A histidine, set among other histidines on the strands of a Streptomyces IS200/IS605 family transposase, marked the site that this antibody Fv addressed. Every structure and binding effect described here was computed, and none was measured.

Target: MAPSRPTGTPFELRVHLALTTRRRRLVLTSELLSLTEHTMREAARQLDAEVEEFHGHADHIHVTVSYPACVSVANLVKQLKGATARAIRRSRGTTENVWSMTYYAASAGAHSSAEFDQFVEHLAQPVNN

Starting Fv, numbered sequentially along each chain: VH: QVQLQESGPGLVKPSETLSLTCTVSGFSISDFLWHWVRQAPGKGLEWLGVISVDGGTIYNTPFTSRLTISVDTSKNQFSLKLSSVTAADTAVYYCARVEGFSFDHWGQGTLVTVSS VL: EIVLTQSPDFQSVTPKEKVTITCRASQSILFLLHWYQQKPDQSPKLLIKHVSTLESGIPSRFSGSGSGTDFTLTINSLEAEDAATYYCQQGFDIPATFGQGTKLEIK

Co-folded model of the target and the binder:
């Protein structure tokens, strides 16, 4: 009998993500970035993922996320963009789209592959409300 | 064909204002970040600042008191003004587009000399 | 501000040889490191974005690798036309910053 892994599989995969604001608007204040980070960490936990690093700027964020193999990068990004966009819109009292449709991703272990980077970029999806 | 073209005076007197315009052709200015970068003779590249389509700007810290970047979407142009220039501001000035996180298109550059 | 330090500052090389240029960041910039080539009296030209992705039209003899803080540009059989100054640039933070440049000359 092979030894079983612990229930609650450890986070084995890591991805570096970057999200940009729609039209590259310089609108992410320090307060909105704090809200975004908090919301993103909560949304990641709902997928059994964890935000390891978060770096925010006026028009973009960079995050490092560890996630289980059963979660695709495309779905991870969709859920994180959706949750954070909703929180930002609620805080600003607006209905405007927050994130660009395009996102940027690289696997921590496969970062040197141009084909991998292009593949993930082509999977970018708009945030639904 | 995406093209960026810098224009403006090549000679500026000390203490005056350097003024340049970048004309963009081949696509709308409204969809990207637009940057100014300069290069002193024999030196490396120095980032000056960025403007977004709605007029928001961020300037490199040493230039915050002297630099103004503006955009005119009706002319598909963005502009640079650098006040109180000295000989240290002599450089080739480039306008550039950022897509994603890299500078994918550059103007040809224009040399501006600050001299009496 | 994120400082990028290139090595070497200058290298004289023989055609057909392998050339390696390094770029070290003062903090992690993840995969957001890009390389430019600048020939005398010309604008910079984007060679490689996101560490290893070649721009369209760039010869396959150019490649990039690295992550985090340590990055490498490699030219795997130098051609005479590759004599130029090479810059790395980080896209992780604002302001954008460039390495100090590496000048390659042909022997």
């Amino acid at each position: 009998m092979a030894p079983s892994r612990p229930t609650g599989t450890p986070f084995e995969l890591r991805v570096h993500l970057a999200l940009t604001t729609r039209r590259r608007r310089l609108v992410l204040t320090s307060e909105l970035l704090s809200l975004t980070e908090h919301t993103m960490r909560e949304a990641a936990r709902q997928l059994d993922a964890e935000v390891e690093e978060f770096h925010g700027h006026a028009d973009h964020i960079h995050v490092t996320v560890s996630y289980p193999a059963c979660v695709s990068v495309a779905n991870l990004v969709k859920q994180l963009k959706g949750a954070t966009a909703r929180a930002i819109r609620r805080s600003r009292g607006t209905t405007e789209n927050v994130w660009s449709m395009t996102y940027y991703a690289a696997s921590a272990g496969a970062h040197s592959s141009a084909e991998f980077d292009q593949f993930v970029e082509h999977l970018a999806q708009p945030v639904n409300n | 064909q995406v093209q960026l073209q810098e224009s403006g005076p090549g000679l500026v007197k000390p203490s005056e204002t350097l003024s340049l315009t970048c004309t963009v052709s081949g696509f709308s200015i409204s969809d990207f970040l637009w940057h100014w970068v300069r290069q002193a003779p024999g030196k490396g590249l120095e980032w000056l600042g960025v403007i977004s389509v709605d007029g928001g700007t961020i300037y490199n810290t040493p230039f915050t008191s002297r630099l103004t970047i503006s955009v005119d979407t009706s002319k598909n142009q963005f502009s640079l003004k650098l006040s109180s220039v000295t000989a240290a501001d002599t450089a080739v000035y480039y306008c550039a587009r950022v897509e994603g996180f890299s500078f994918d298109h550059w103007g040809q550059g224009t040399l501006v000399t600050v001299s009496s | 501000e994120i400082v990028l330090t290139q090595s070497p500052d200058f290298q004289s090389v023989t055609p057909k040889e392998k050339v390696t240029i390094t770029c070290r960041a003062s903090q992690s910039i993840l995969f957001l490191l890009h390389w430019y080539q600048q020939k005398p009296d010309q604008s910079p030209k984007l060679l490689i974005k996101h560490v290893s992705t070649l721009e369209s039209g760039i010869p396959s003899r150019f490649s990039g690798s690295g992550s985090g803080t340590d990055f490498t540009l490699t030219i795997n059989s130098l051609e005479a036309e590759d004599a130029a100054t090479y810059y790395c640039q980080q896209g992780f933070d604002i302001p954008a910053t460039f390495g100090q440049g590496t000048k390659l000359e042909i022997k």

That histidine, H62, lay against VH F101, VL L32 and VL F92, while the target loop from R23 to L26 met VH. Binder residues carry a VH or VL label throughout, and unlabelled residues are the target's. Each candidate was compared with the reference, the best design up to that point.

The first candidate was VL F92L/I94T, in CDR-L3. VL F92 had rested against H55 and H62, and VL I94 had grazed H57 and D59. Following these changes, the complex showed impaired predicted binding, and the reference stood. The pose shifted, VL L92 kept H62 but lost H55, and VL T94 made no lasting contact. Leucine may have been too small to span both histidines.

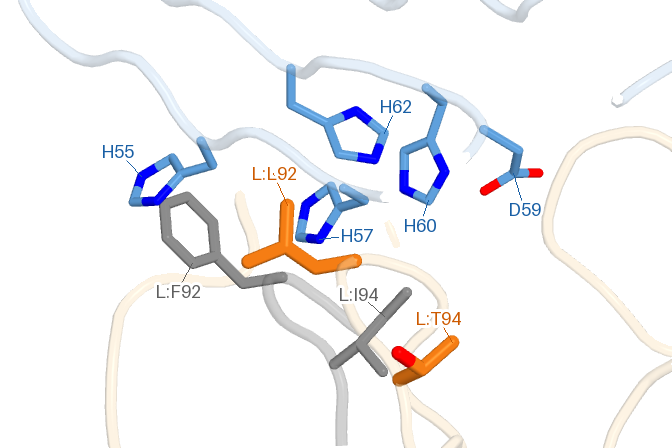
VL F92L/I94T near H55, H57, D59 and H62, with old side chains gray, new ones orange and target residues blue. Only one of the repeated predictions is pictured each time, with dashes for its possible hydrogen bonds; some don't hold up in repeat predictions, and the text doesn't count them.

VL L30F/F31L swapped neighbours in CDR-L1. Both had touched H16, and VL F31 also A106. Following the swap, the binder was predicted to bind more strongly and became the reference. VL F30 lay against E53, H55 and H62, VL L31 met D117 and Q118, and VL L32 and VL H50 gained F119. This wider coverage plausibly outweighed a lost salt bridge between VH D54 and R25.

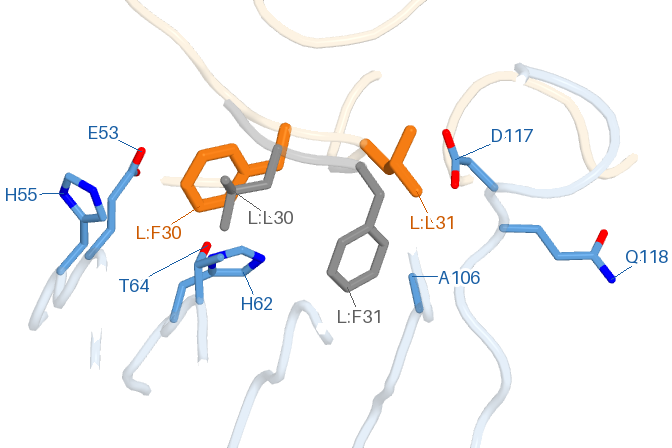
VL L30F/F31L near E53, H55, H62, A106, D117 and Q118.

Next, VH F101D came with VL F30M. VH F101, in CDR-H3, had nestled among A18, T20, H60 and Y104, while VL F30 had covered E53, H55 and H62. With both changes in place, the modelled binder appeared to fall far below the reference. It could not be placed reliably, but burying a charge where a ring had sat was probably costly.

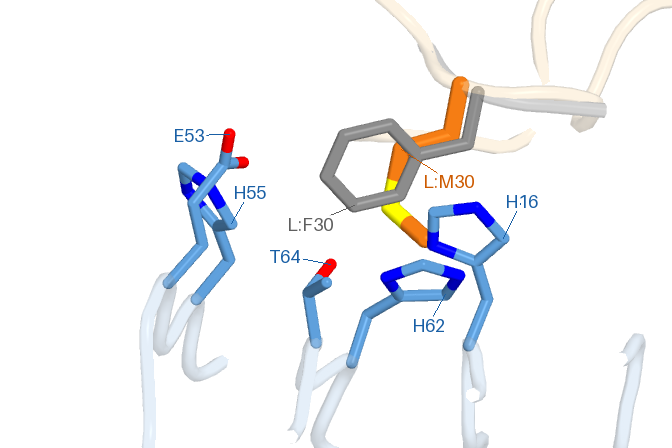
VL F30M laid onto the reference's pose, near E53, H55 and H62.

VL L31G/F92S trimmed the side chains that had touched D117 and Q118, and H55 and H62, respectively. By prediction, this was likely a large setback. VL S92 hydrogen-bonded to H62, but VL G31 held nothing steadily, the pose moved, and packing against Y104 and F119 was lost. A polar contact apparently could not replace the missing bulk.

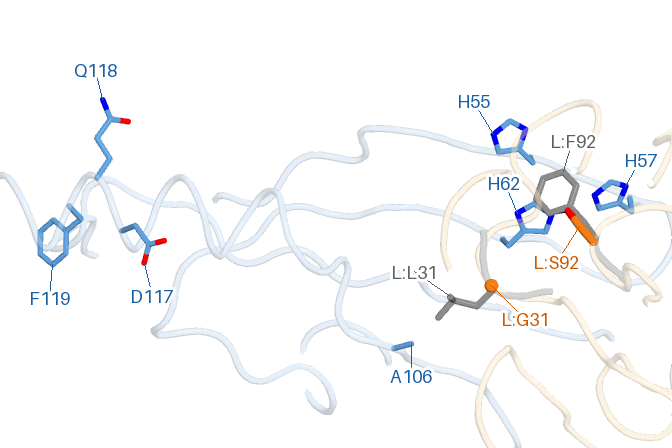
VL L31G/F92S near H55, H62, D117 and Q118.

VH S30N, at a position that skimmed R23, accompanied VL F30W, which enlarged the ring on E53, H55 and H62. Think of this pair as neutral for predicted binding; the reference stayed. VH N30 remained peripheral, while VL W30 leaned on H16, H62 and V63 and hydrogen-bonded to E53. The surface seemed to accommodate a larger ring without rewarding it.

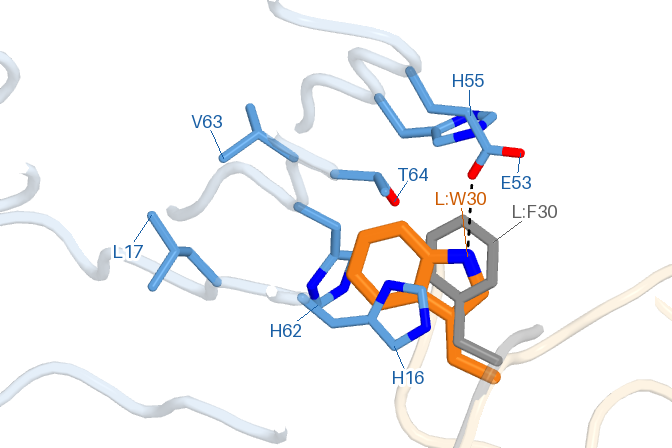
VL F30W near H16, E53, H62 and V63.

VH L33R/F101T replaced the CDR-H1 leucine lying against R24 and the ring among A18, T20, H60 and Y104. When these changes were applied, computed binding went down sharply, and no dependable pose emerged. Arginine could have repelled R24, and threonine could have left the ring's space underfilled.

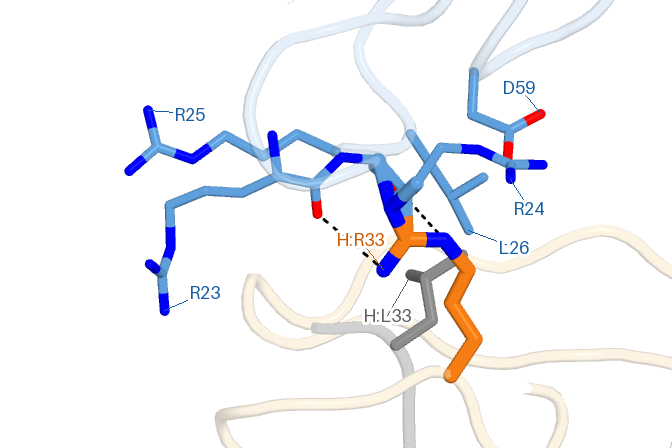
VH L33R near R23, R24, R25 and L26.

VH L33K with VL F30N again altered the leucine on R24, this time along with the ring on E53, H55 and H62. Following these changes, the complex showed severely impaired predicted binding, and its geometry was uncertain. A positive charge facing an arginine-rich loop was again a suspect, although its effect could not be separated from the loss of the ring.

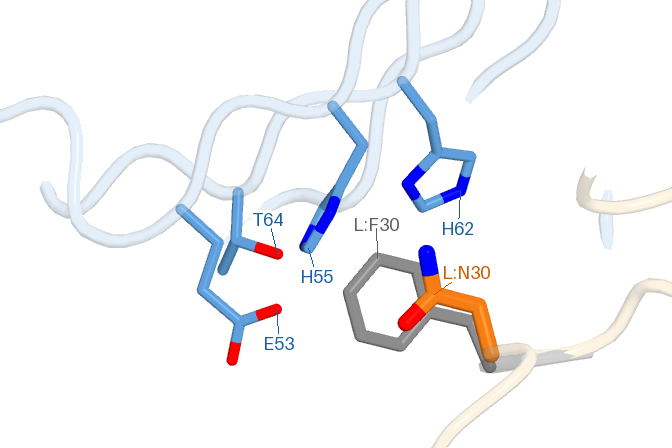
VL F30N laid onto the reference's pose, near E53, H55, H62 and T64.

VL L31F/L32A enlarged one leucine, which had touched D117 and Q118, and shortened the next, which had touched H62 and F119. Following these changes, the binder was predicted to bind more strongly, and it became the reference. The restored VL F31 settled against A106, F116 and F119, while VL A32 had no stable contact. The ring suited this hydrophobic patch, and alanine may have made room for it.

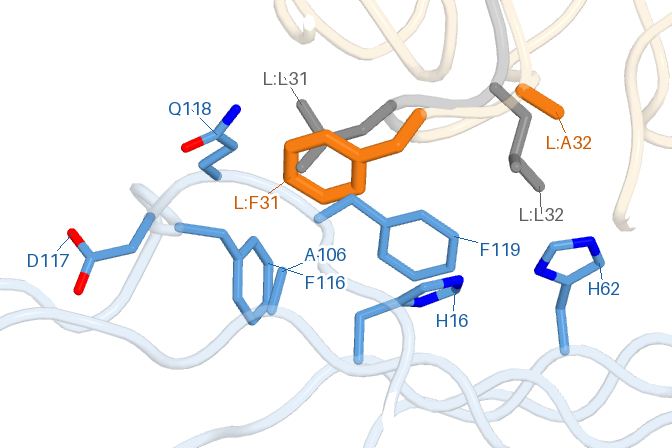
VL L31F/L32A near H62, A106, F116 and F119.

VH V53W/F101G added bulk at a CDR-H2 position that brushed R23 and removed the side chain lying on A18, T20, H60 and Y104. With these in place, the binder appeared to underperform the reference badly in the prediction. No trustworthy pose resulted. Glycine probably left a cavity that a peripheral tryptophan could not offset.

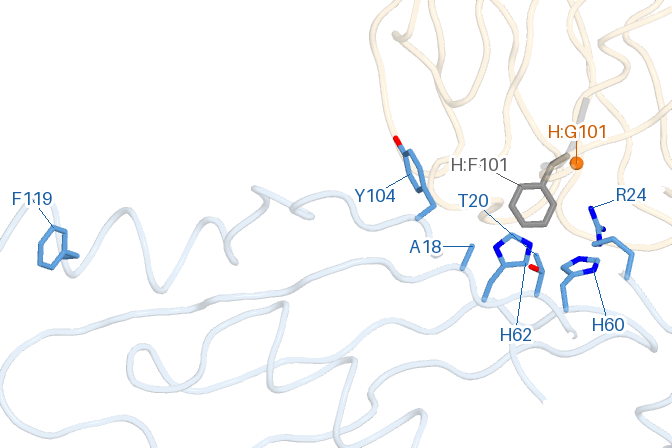
VH F101G near A18, T20, H60 and Y104.

VH I58K with VL I94T replaced an isoleucine resting on L26 and another at the fringe of H57, A58 and D59. This was likely a setback for modelled binding. VH K58 only grazed L26 and A58, VL T94 had no steady partner, and VL T53 lost a hydrogen bond to Q118. Poorer hydrophobic cover of L26 was a plausible cause, though VL I94T had now appeared in two weaker candidates.

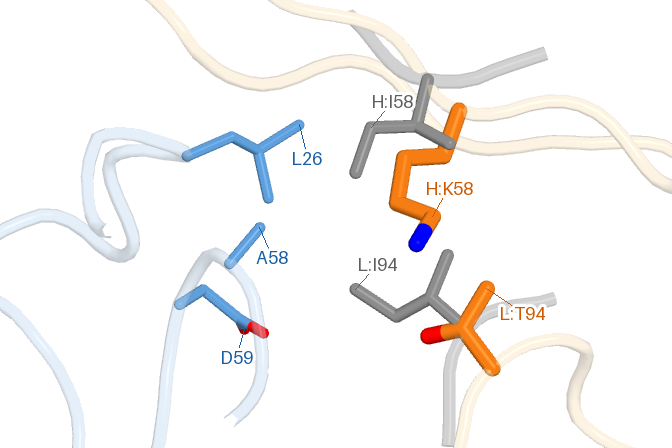
VH I58K and VL I94T near L26, A58 and D59.

VL F30N/T53Y changed the ring that now touched H16, E53 and H55, and the CDR-L2 threonine bonded to Q118. Think of it as a neutral change for predicted binding, and it was not carried forward. VL N30 kept only H16, and hydrogen bonds to H57 were lost, but VL Y53 met F119 and VL F31 traded F116 for Y104. Gains seemed to balance losses. Tolerance of asparagine here also pointed toward VH L33K as the greater problem in the earlier pairing.

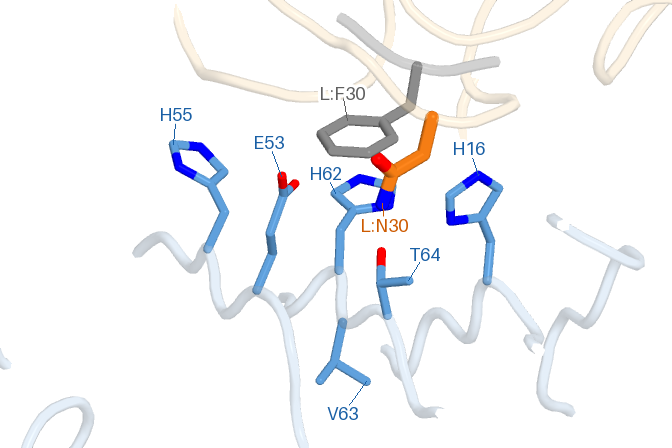
VL F30N near H16, E53 and H55.

VH F101W with VL F92Y kept both positions aromatic. The former had faced A18, T20, H60 and Y104, the latter H55 and H62. When the pair was applied, predicted binding dropped steeply, leaving no credible pose to inspect. One or both sites may have been too snug for a larger, more polar ring.

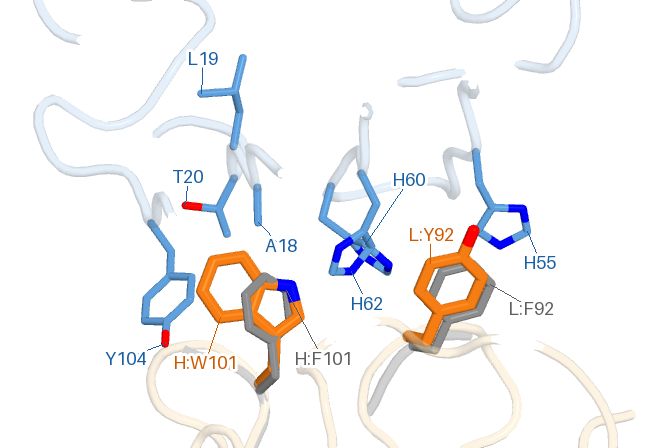
VH F101W and VL F92Y near A18, T20, H55, H60, H62 and Y104.

VH D31Q with VL T53N altered an aspartate lightly touching R23 and R24 and the threonine bonded to Q118. Following these changes, the complex showed greatly impaired computed binding. VH Q31 lost steady contact, yet VL N53 kept the Q118 bond and added one to the backbone of F119. The contacts did not explain so large a fall, though removing a negative charge near the arginines may have contributed.

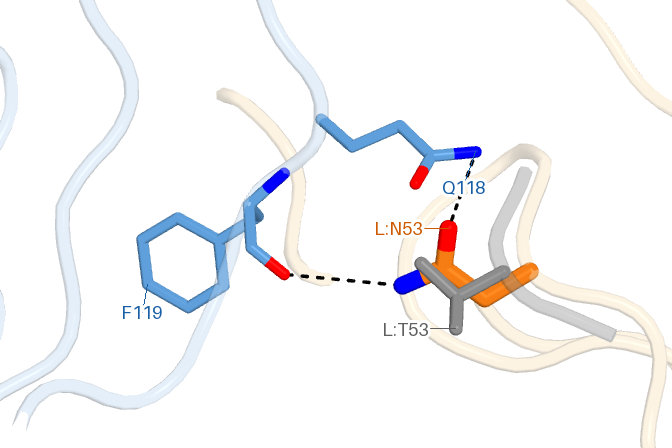
VL T53N near Q118 and F119.

VH F32E with VL I94K put charges at positions that had skimmed R24 and the H57 to D59 stretch, respectively. Following these changes, the binder was expected to bind about as strongly as before, so the reference remained. VL K94 formed a salt bridge with D59, while VH E32 only brushed R23 and R24. At the rim, the cost of shedding water may have cancelled the attraction.

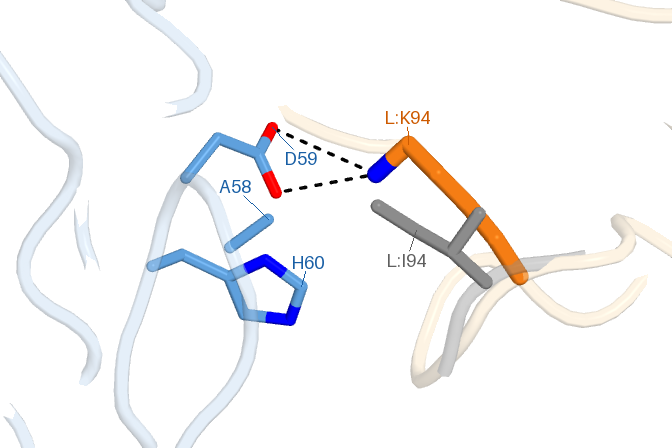
VL I94K near A58, D59 and H60.

VL H50V/D93L replaced a histidine lying against F119 and an aspartate hydrogen-bonded to H57. With these in place, the modelled binder appeared to trail the reference by a wide margin. VL V50 lost its hold on the target, VL L93 touched H57 without the hydrogen bond, and contacts from VL F31 to F116 and VL T53 to Q118 disappeared. The interface had probably loosened in both regions.

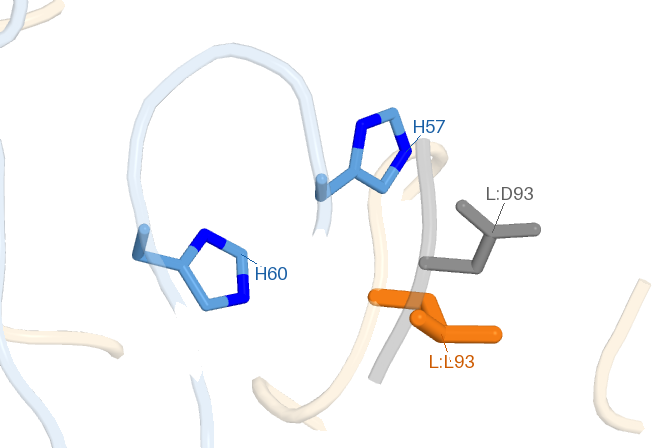
VL D93L near H57 and H60.

The best design overall came from VL L30F/F31L followed by VL L31F/L32A. It differed from the start only by VL L30F/L32A and was predicted to bind far better, with a confidently modelled interface.

Final Fv: VH: QVQLQESGPGLVKPSETLSLTCTVSGFSISDFLWHWVRQAPGKGLEWLGVISVDGGTIYNTPFTSRLTISVDTSKNQFSLKLSSVTAADTAVYYCARVEGFSFDHWGQGTLVTVSS VL: EIVLTQSPDFQSVTPKEKVTITCRASQSIFFALHWYQQKPDQSPKLLIKHVSTLESGIPSRFSGSGSGTDFTLTINSLEAEDAATYYCQQGFDIPATFGQGTKLEIK

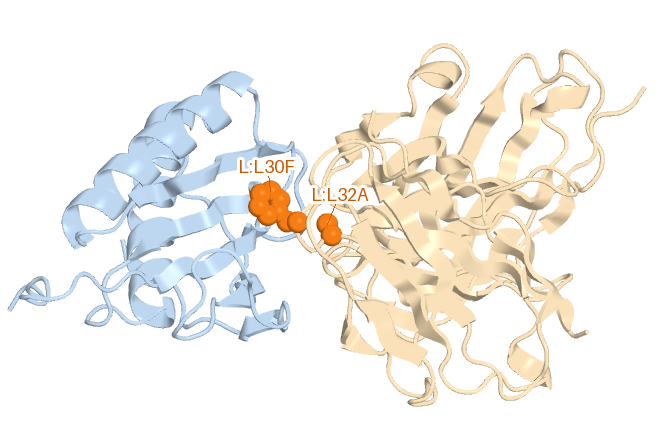
The whole final complex, with the target pale blue, the binder pale orange and the side chains of VL L30F/L32A as orange spheres.

The predictions favored phenylalanine at VH 101, against A18, T20, H60 and Y104, and at VL 92, against H55 and H62. Every candidate that replaced either fared worse, although each carried a second change. They also favored VL F31 on the A106, F116 and F119 patch, paired with a small VL A32. VL 30 was more permissive, with phenylalanine retained but tryptophan and asparagine tolerated in their pairings.

Around this core, the predictions supported keeping hydrophobic VH L33 and VH I58 against R24 and L26, acidic VH D31 near the arginines, VL H50 on F119, and VL D93 bonded to H57. They argued against positive charges facing the R23 to L26 loop, and against either shrinking or enlarging the central rings.